# Designing a minibinder for bis(5'-nucleosyl)-tetraphosphatase

The target is a bacterial bis(5'-nucleosyl)-tetraphosphatase (symmetrical).

Target sequence: MSEIEKMVREFTESRLSATRLEHVRRVVETIETVATARDLDVIQARTAAWLHDAAKEEKKGSFKDLVERGEIEIDDETFETPKLWHGFHAAYWGRTKFAIDNEDLLEAVRYHPTGAPGMSDYGQALFIADYCEPGREIPGTAEIVETAKSDLNAAALRVVEEKIRYVRENKGKEPHSRSIAYRKWLIDGQSN

Starting binder sequence: GQAEIYREMRRILDELRRAGDPPEERRQLLRFARGEAEQGERVAAEDAIAQLIADLKREAAQDPEAAPSLRESVRILNMVMYDLDVY

Modelled complex:
Amino acid sequence: MSEIEKMVREFTESRLSATRLEHVRRVVETIETVATARDLDVIQARTAAWLHDAAKEEKKGSFKDLVERGEIEIDDETFETPKLWHGFHAAYWGRTKFAIDNEDLLEAVRYHPTGAPGMSDYGQALFIADYCEPGREIPGTAEIVETAKSDLNAAALRVVEEKIRYVRENKGKEPHSRSIAYRKWLIDGQSN
Amino acid sequence: GQAEIYREMRRILDELRRAGDPPEERRQLLRFARGEAEQGERVAAEDAIAQLIADLKREAAQDPEAAPSLRESVRILNMVMYDLDVY
């Protein structure tokens, strides 16, 4: 596991611009805080964080080729939303370049931009850390990270609601249906 | 919404241009803010925004009278950075 984290880190460092890499470093630090407090495998959490944006600056044609060859399976709504492709591409690299067979880690990476119903604690931790890393300077995210230390679902719900609100108010459209389903799953999971 | 934060970024850049000779990365950022950027220019725009944020924070730390306005500009630029990630 620690050798795999090092390999993934070095790969990501080789692929990203300085600004994007600094975001990744802050996500790694933030997910480590959450994972430690939640008694998750910190090496696994950091590895997911290092991997999550590795494909962020990839050309669209390379992703399309992988989908057309059947190497990456993707739903139609996501295929029509190129800003979501890097999660699927990075998860593919996790499996094919690094022999990662841990589906909780791959799922976390694949769906980190939207969330997904039924995500493991690693997926929830990455979803939270990607939004809450302090370099984004989004108001209220320090409190979300504190909430995550005791209640991952409550923290994830705050994040998905803020992201949904942003898309509606600032992009003037509905968010991806996976985010809507994730919000519902989180709400339903809080019911007795 | 989205149009508003890019209009505000253009306003910030125009104010800085009047204050002095803009470097090439700021001219590229202005094209980006107008919706005229190529894909490669978008990656360069992230780096340019990050550098501008750092510069404005240094200025705000050194000029208490200008600090509230400079912090508002930083807030707007951070919103643009987030907007680049959002689908």

All structures and binding effects described here are computed predictions, and none has been measured.

## Helix 3 and the C-terminal tail

The affinity of the E46S and Y87R mutant probably sinks far below that of the starting design, which is the initial reference. In the reference, binder Glu46 forms a salt bridge with target Arg20. Binder Tyr87 nestles among target Thr81, Leu84, Thr114, Pro175 and His176, with hydrogen bonds to Lys173, His176 and Ser179. The mutant cannot be placed reliably on the target, so its contacts are unknown. Losing the charge pair, the aromatic ring or both could be responsible.

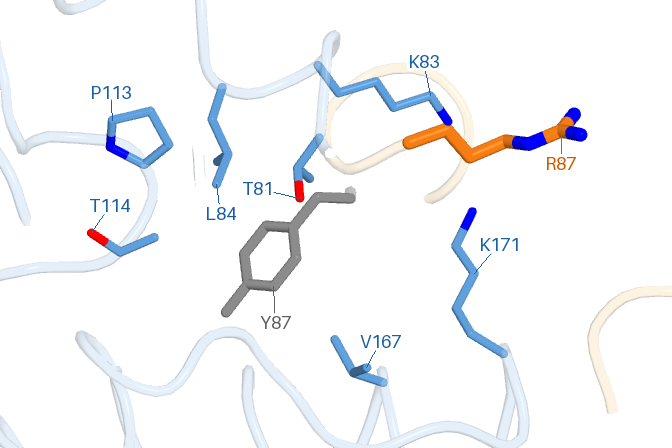
Y87R, overlaid on the earlier pose near target Thr81, Leu84 and Thr114, with the old side chain gray, the new one orange and target residues blue. Here and below, any dashes link polar atoms that lie close in one sampled model; only those that persist from model to model count as bonds in the text.

For R42E with R71Q, the predicted effect on binding is favorable. Neither binder arginine has a lasting contact with the target, and Gln71 has none either, while Glu42 just reaches target Lys83. An acid plausibly suits that lysine better than another positive charge does, though the two swaps are not tested separately. Both carry forward into the new reference.

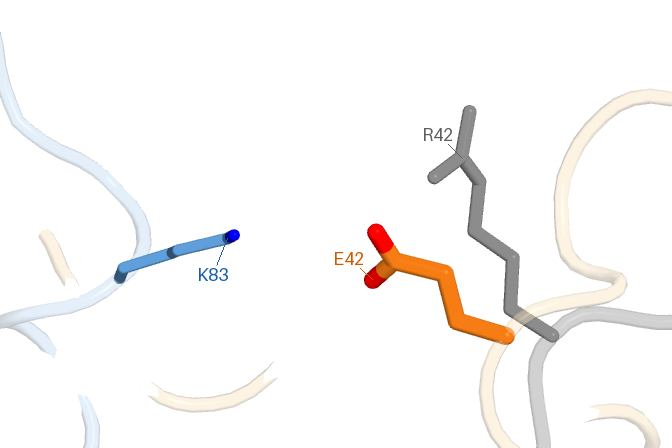
R42E beside target Lys83.

E46L with D85S likely disfavors complex formation. Binder Leu46 rests against target Arg20 but cannot form the salt bridge that Glu46 makes. Binder Asp85, at the end of helix 4, pairs with target Arg20, Lys56 and Arg136, whereas Ser85 offers only a hydrogen bond to Arg136. Both swaps take negative charge away from a basic patch, a reasonable explanation for the decline. The reference stands.

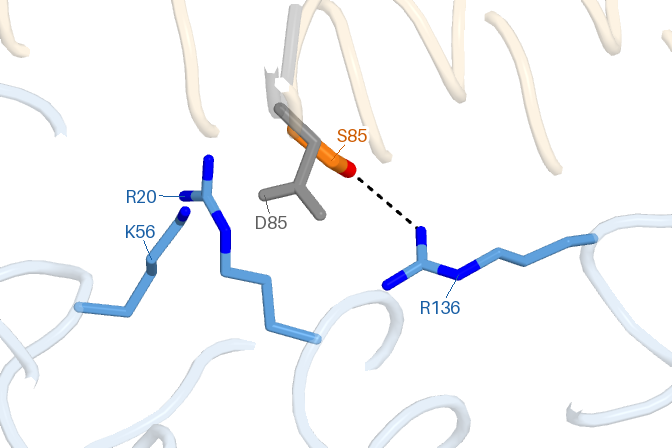
D85S among target Arg20, Lys56 and Arg136.

When V86F and Y87W are introduced into the reference, predicted binding is weakened. Binder Phe86 lies against target Lys163 and Tyr166, giving up the valine's packing on Lys171 and its backbone hydrogen bond to Lys83. Binder Trp87 occupies the tyrosine's pocket and reaches target Pro113 and Val167, but loses the Thr81 contact and the hydrogen bond to Ser179. The extra bulk apparently does not repay what is lost, and neither swap is kept.

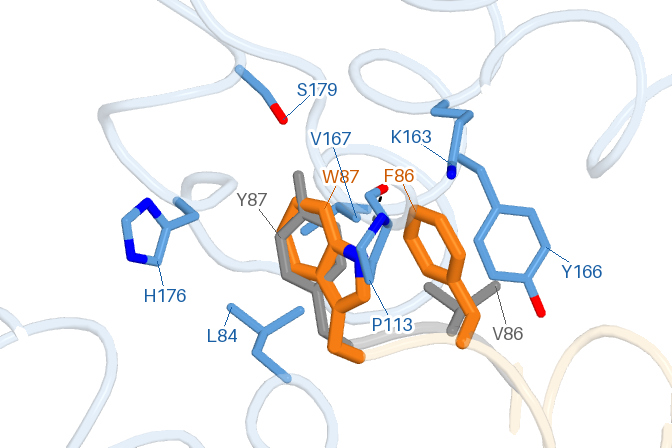
V86F and Y87W with target Leu84, Pro113, Lys163, Tyr166, Val167, His176 and Ser179.

A50Y is likely very detrimental to binding relative to the reference, and is dropped. Binder Ala50 sits against target Thr19, and the tyrosine touches both Thr19 and Arg20. Farther away, binder Asp83 loses its salt bridge to target Lys171, and binder Asn78 no longer packs against target Glu137. A large ring in place of a methyl group may shift the whole binder, disturbing helix 4 in exchange for a local contact.

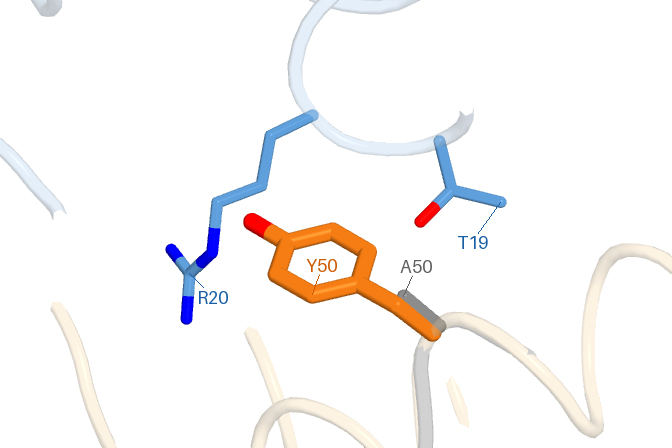
A50Y near target Thr19 and Arg20, with the old binder overlaid on the new pose.

## Helix 2 and the rim of the interface

The E36R mutant's affinity probably rises far above that of the reference. Neither Glu36 nor Arg36 on the binder holds a steady contact with the target, so direct contacts do not explain the gain. Elsewhere, binder Arg34 gains a hydrogen bond to the backbone of target Asn170, although it also nears the like charge of Lys171. Binder Glu42 pairs with target Arg20, and binder Glu46 is no longer close to target Glu57. Some packing on target Thr19 and Ile138 is lost. The charge reversal may act indirectly by reseating the binder. This mutant becomes the reference.

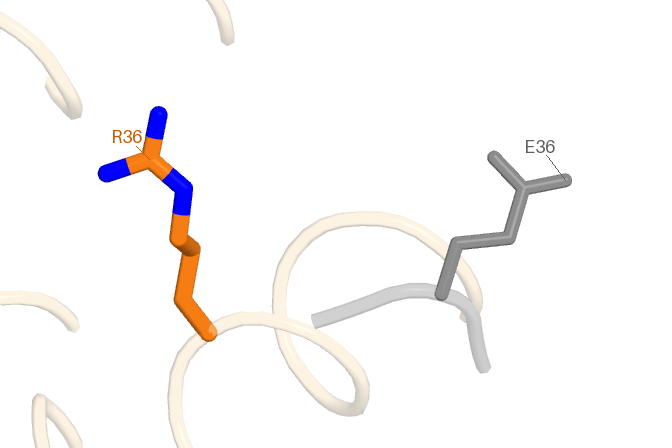
E36R, with the old binder overlaid on the new pose and no target residue near enough to draw.

The computed effect of L30M on binding is essentially null. Binder Leu30 only grazes target Tyr166, and methionine does the same. Exchanging similar hydrophobic side chains at such a marginal contact seems to matter little, and the reference keeps leucine.

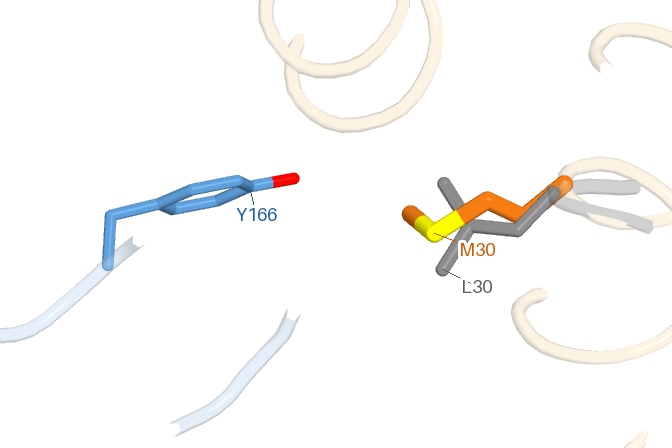
L30M beside target Tyr166.

## Around target Thr19 and the basic patch

D47E with D55E likely leaves complex formation unaffected. Binder Asp47 hydrogen-bonds to target Thr19. The longer Glu47 keeps that bond and also reaches target Ser17 and the backbone of Ala18 and Thr19, while binder position 55 has no stable contact in either form. The added bonds may be offset by the cost of ordering a more flexible side chain, or by the loss of the salt bridge between binder Glu42 and target Arg20. Neither swap is adopted.

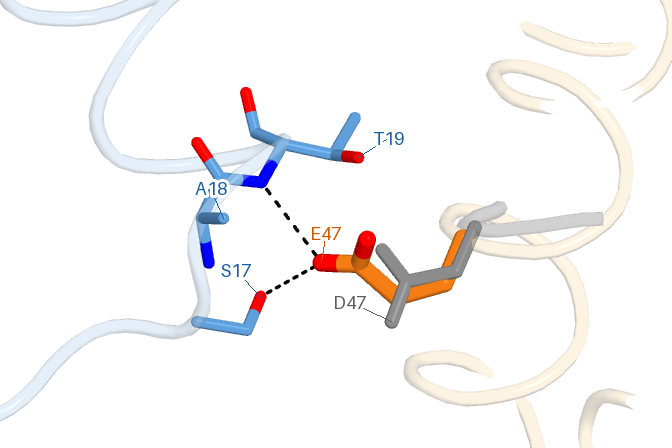
D47E with target Ser17, Ala18 and Thr19.

With D85V placed in the reference, modelled binding is greatly weakened. Binder Asp85 here forms salt bridges with target Lys56 and Arg136, whereas valine merely brushes target Lys83 and Arg136. The aspartate also lies near the like charge of target Asp130, but its attractions appear to outweigh that repulsion. This single swap supports what the mutant containing D85S suggests: the site prefers a carboxylate. Asp85 stays.

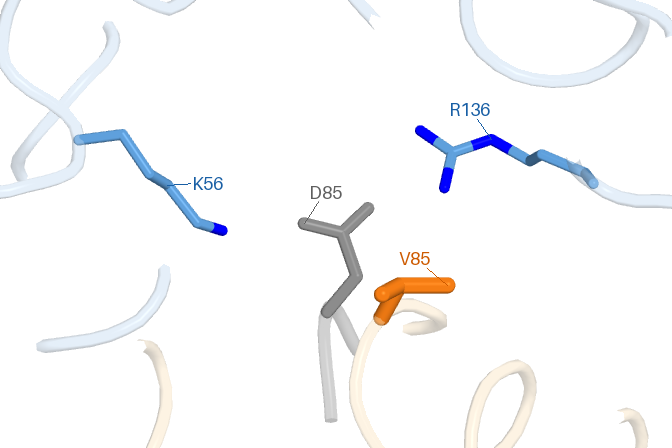
D85V with target Lys56 and Arg136.

V43T with D47E is likely neutral for binding relative to the reference, which remains unchanged. Binder Thr43 is close to valine in shape and leans on target Glu57 just as Val43 does. Binder Glu47 again builds a wider hydrogen-bond network with target Ser17, Ala18 and Thr19, and binder Glu42 again loses target Arg20. In both mutants containing Glu47, the additional hydrogen bonds bring no net predicted gain.

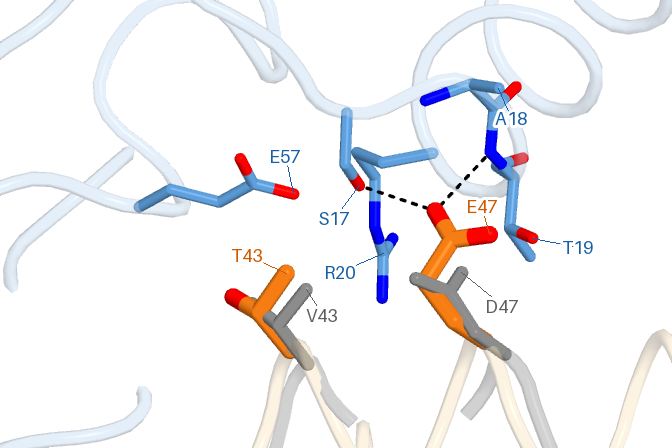
D47E and V43T with target Ser17, Ala18, Thr19, Arg20 and Glu57.

## Charged positions on helices 3 and 4

The D83Q mutant's affinity probably falls far below that of the reference. Binder Asp83 packs against and hydrogen-bonds to target Tyr166, and holds target Lys171 through both a salt bridge and a backbone hydrogen bond. Glutamine touches target Tyr166 and Asn170 but makes none of those polar links. The bond from binder Arg34 to target Asn170 also disappears. A longer, neutral amide seems a poor substitute for the short acid, and the swap is discarded.

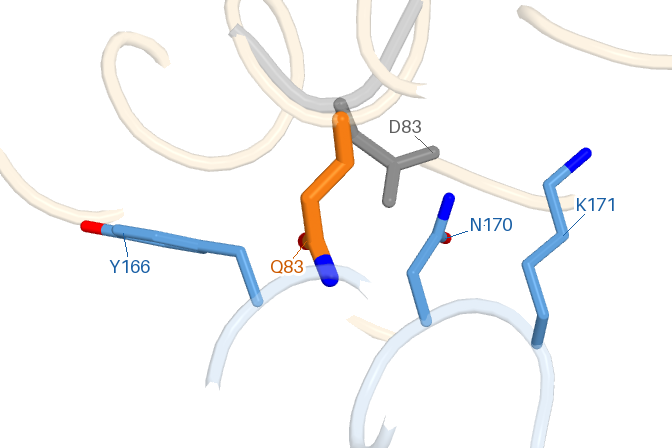
D83Q with target Tyr166, Asn170 and Lys171.

E42P with E46R has an unfavorable predicted effect on binding and is not retained. In the reference, binder Glu42 pairs with target Arg20 and Lys83, and binder Glu46 also pairs with Arg20. Pro42 makes no persistent contact, and Arg46 brings positive charge close to target Arg20 and Lys56. Lost attraction, new repulsion and proline's tendency to disturb a helix could all contribute.

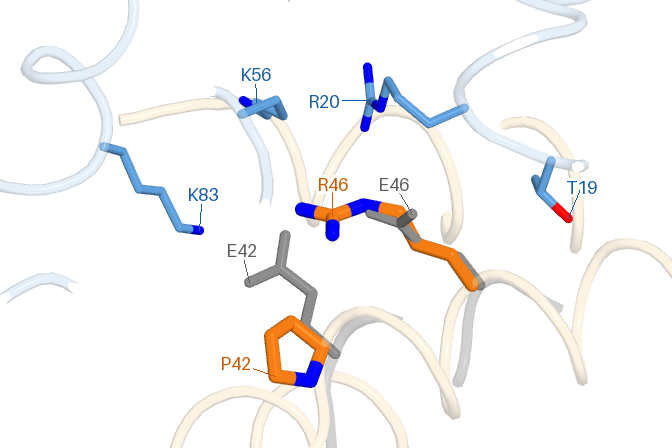
E46R and E42P with target Thr19, Arg20, Lys56 and Lys83.

R58A likely makes little difference to complex formation. Binder position 58 lies on helix 3 but does not steadily engage the target as either arginine or alanine, and the other contacts are unchanged. This side chain appears dispensable for the interface, and the reference stays as it is.

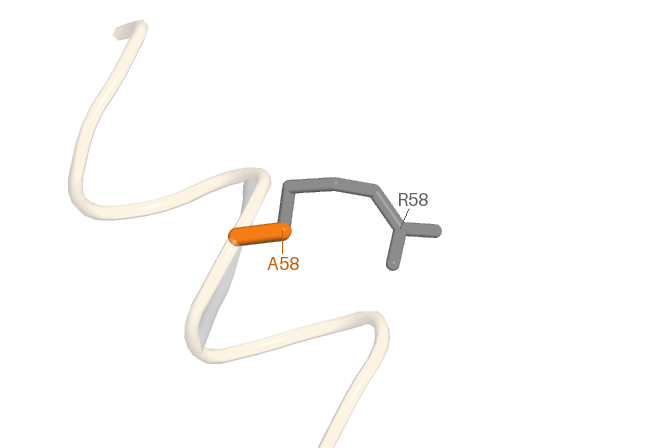
R58A, with no target residue close enough to be shown.

When D83K enters the reference, binding is predicted to weaken sharply. The new binder lysine keeps none of the aspartate's contacts with target Tyr166 and Lys171 and finds no stable partner of its own. Binder Met79 also loses its packing on Tyr166, and binder Val86 its packing on Lys171. Repulsion from target Lys171 may compound the loss of the polar links. The swap is rejected.

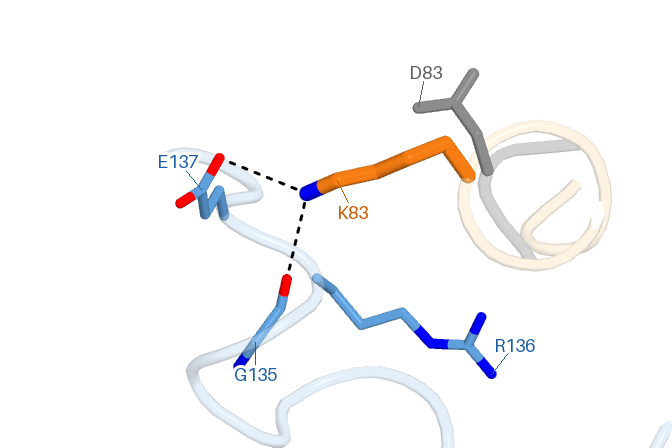
D83K with target Gly135, Arg136 and Glu137, the old binder overlaid on the new pose.

D83P is likely highly detrimental to binding compared with the reference. Binder Pro83 preserves the packing on target Tyr166 and the backbone hydrogen bond to target Lys171, but lacks the salt bridge and the hydrogen bond to Tyr166. Proline may also strain helix 4. Glutamine, lysine and proline all remove the same carboxylate interactions, which points to those as the common cause. Asp83 remains.

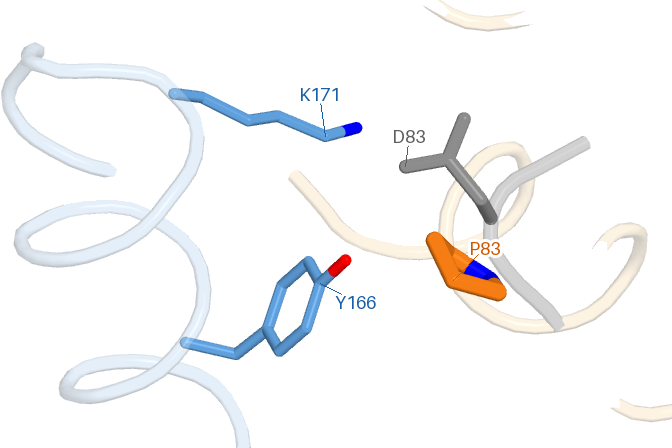
D83P with target Tyr166 and Lys171.

## The surface around target Tyr131 and Tyr166

The affinity of the A50N and Y82W mutant probably drops far below that of the reference. Binder Ala50 has only a glancing contact with target Thr19, while Asn50 packs against it and hydrogen-bonds to target Glu22. Binder Trp82 keeps the tyrosine's contacts with target Tyr131, Arg136 and Tyr166 and adds Ile138 and Lys163. However, the salt bridge from binder Asp83 to target Lys171 is lost, as with A50Y. Either larger side chain might displace the binder enough to break it, and neither is kept.

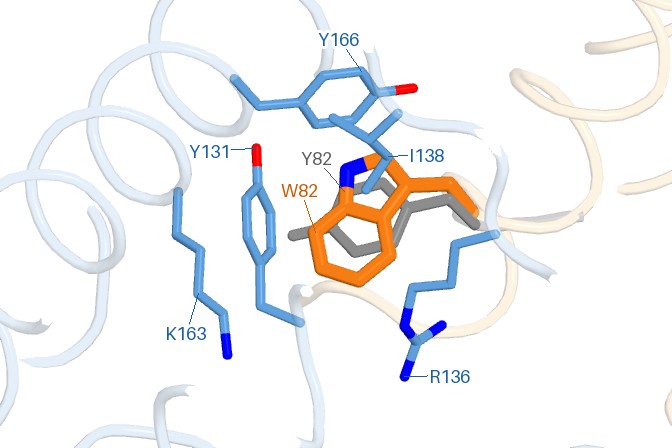
Y82W among target Tyr131, Arg136, Ile138, Lys163 and Tyr166.

For Y82R, the expected effect on binding is strongly unfavorable. Binder Arg82 hydrogen-bonds to target Tyr131 and lies along Tyr131, Ile138 and Tyr166, but loses the tyrosine's packing on target Arg136. Binder Glu42 also gives up its salt bridge to target Arg20. A flexible cation probably suits this aromatic and basic surface less well than a flat, neutral ring. The reference keeps Tyr82.

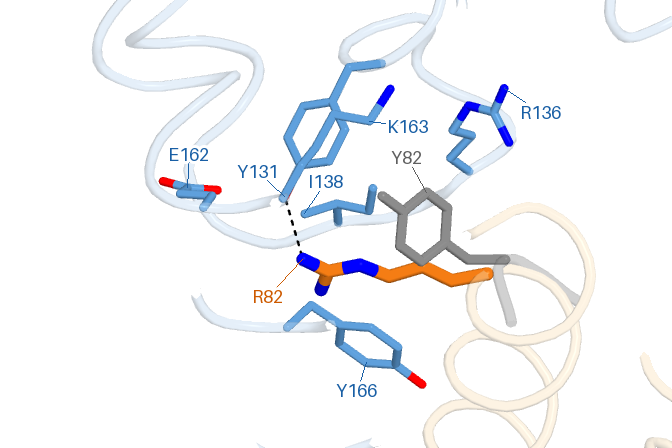
Y82R among target Tyr131, Arg136, Ile138, Glu162, Lys163 and Tyr166.

## The whole interface

The best design overall carries E36R, R42E and R71Q, and is predicted to bind far better than the starting design, with a confidently modelled interface.

Final binder sequence: GQAEIYREMRRILDELRRAGDPPEERRQLLRFARGRAEQGEEVAAEDAIAQLIADLKREAAQDPEAAPSLQESVRILNMVMYDLDVY

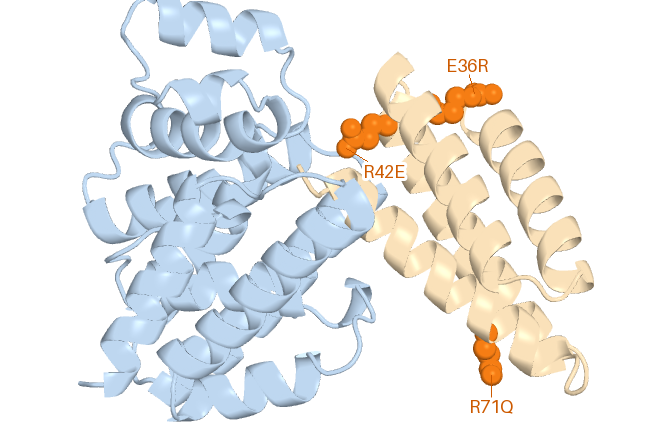
The final complex, with the target pale blue, the binder pale orange and side chains that differ from the start as orange spheres.

The predictions favor a binder that meets this target's basic residues with acids. The clearest cases are binder Asp83, against target Tyr166 and Lys171, and binder Asp85, against target Lys56 and Arg136. On helix 3, binder Glu42 and Glu46 pair with target Arg20, and Glu42 also with target Lys83, although their support comes from paired swaps. At binder position 36, arginine is strongly preferred to glutamate despite having no steady contact.

For packing, the predictions favor binder Tyr82 against target Tyr131, Arg136 and Tyr166, and a small residue such as alanine at binder position 50. Paired swaps also support a compact Val86 and a terminal Tyr87, the latter in the pocket lined by target Leu84, Thr114, Pro175 and His176. Binder positions 30, 43, 47, 55 and 58 tolerate the swaps tried, without predicted benefit. The changes to avoid are removing the interface acids, placing positive charge at binder positions 46, 82, 83 or 87, and adding bulk that gains local contacts at the expense of existing polar ones.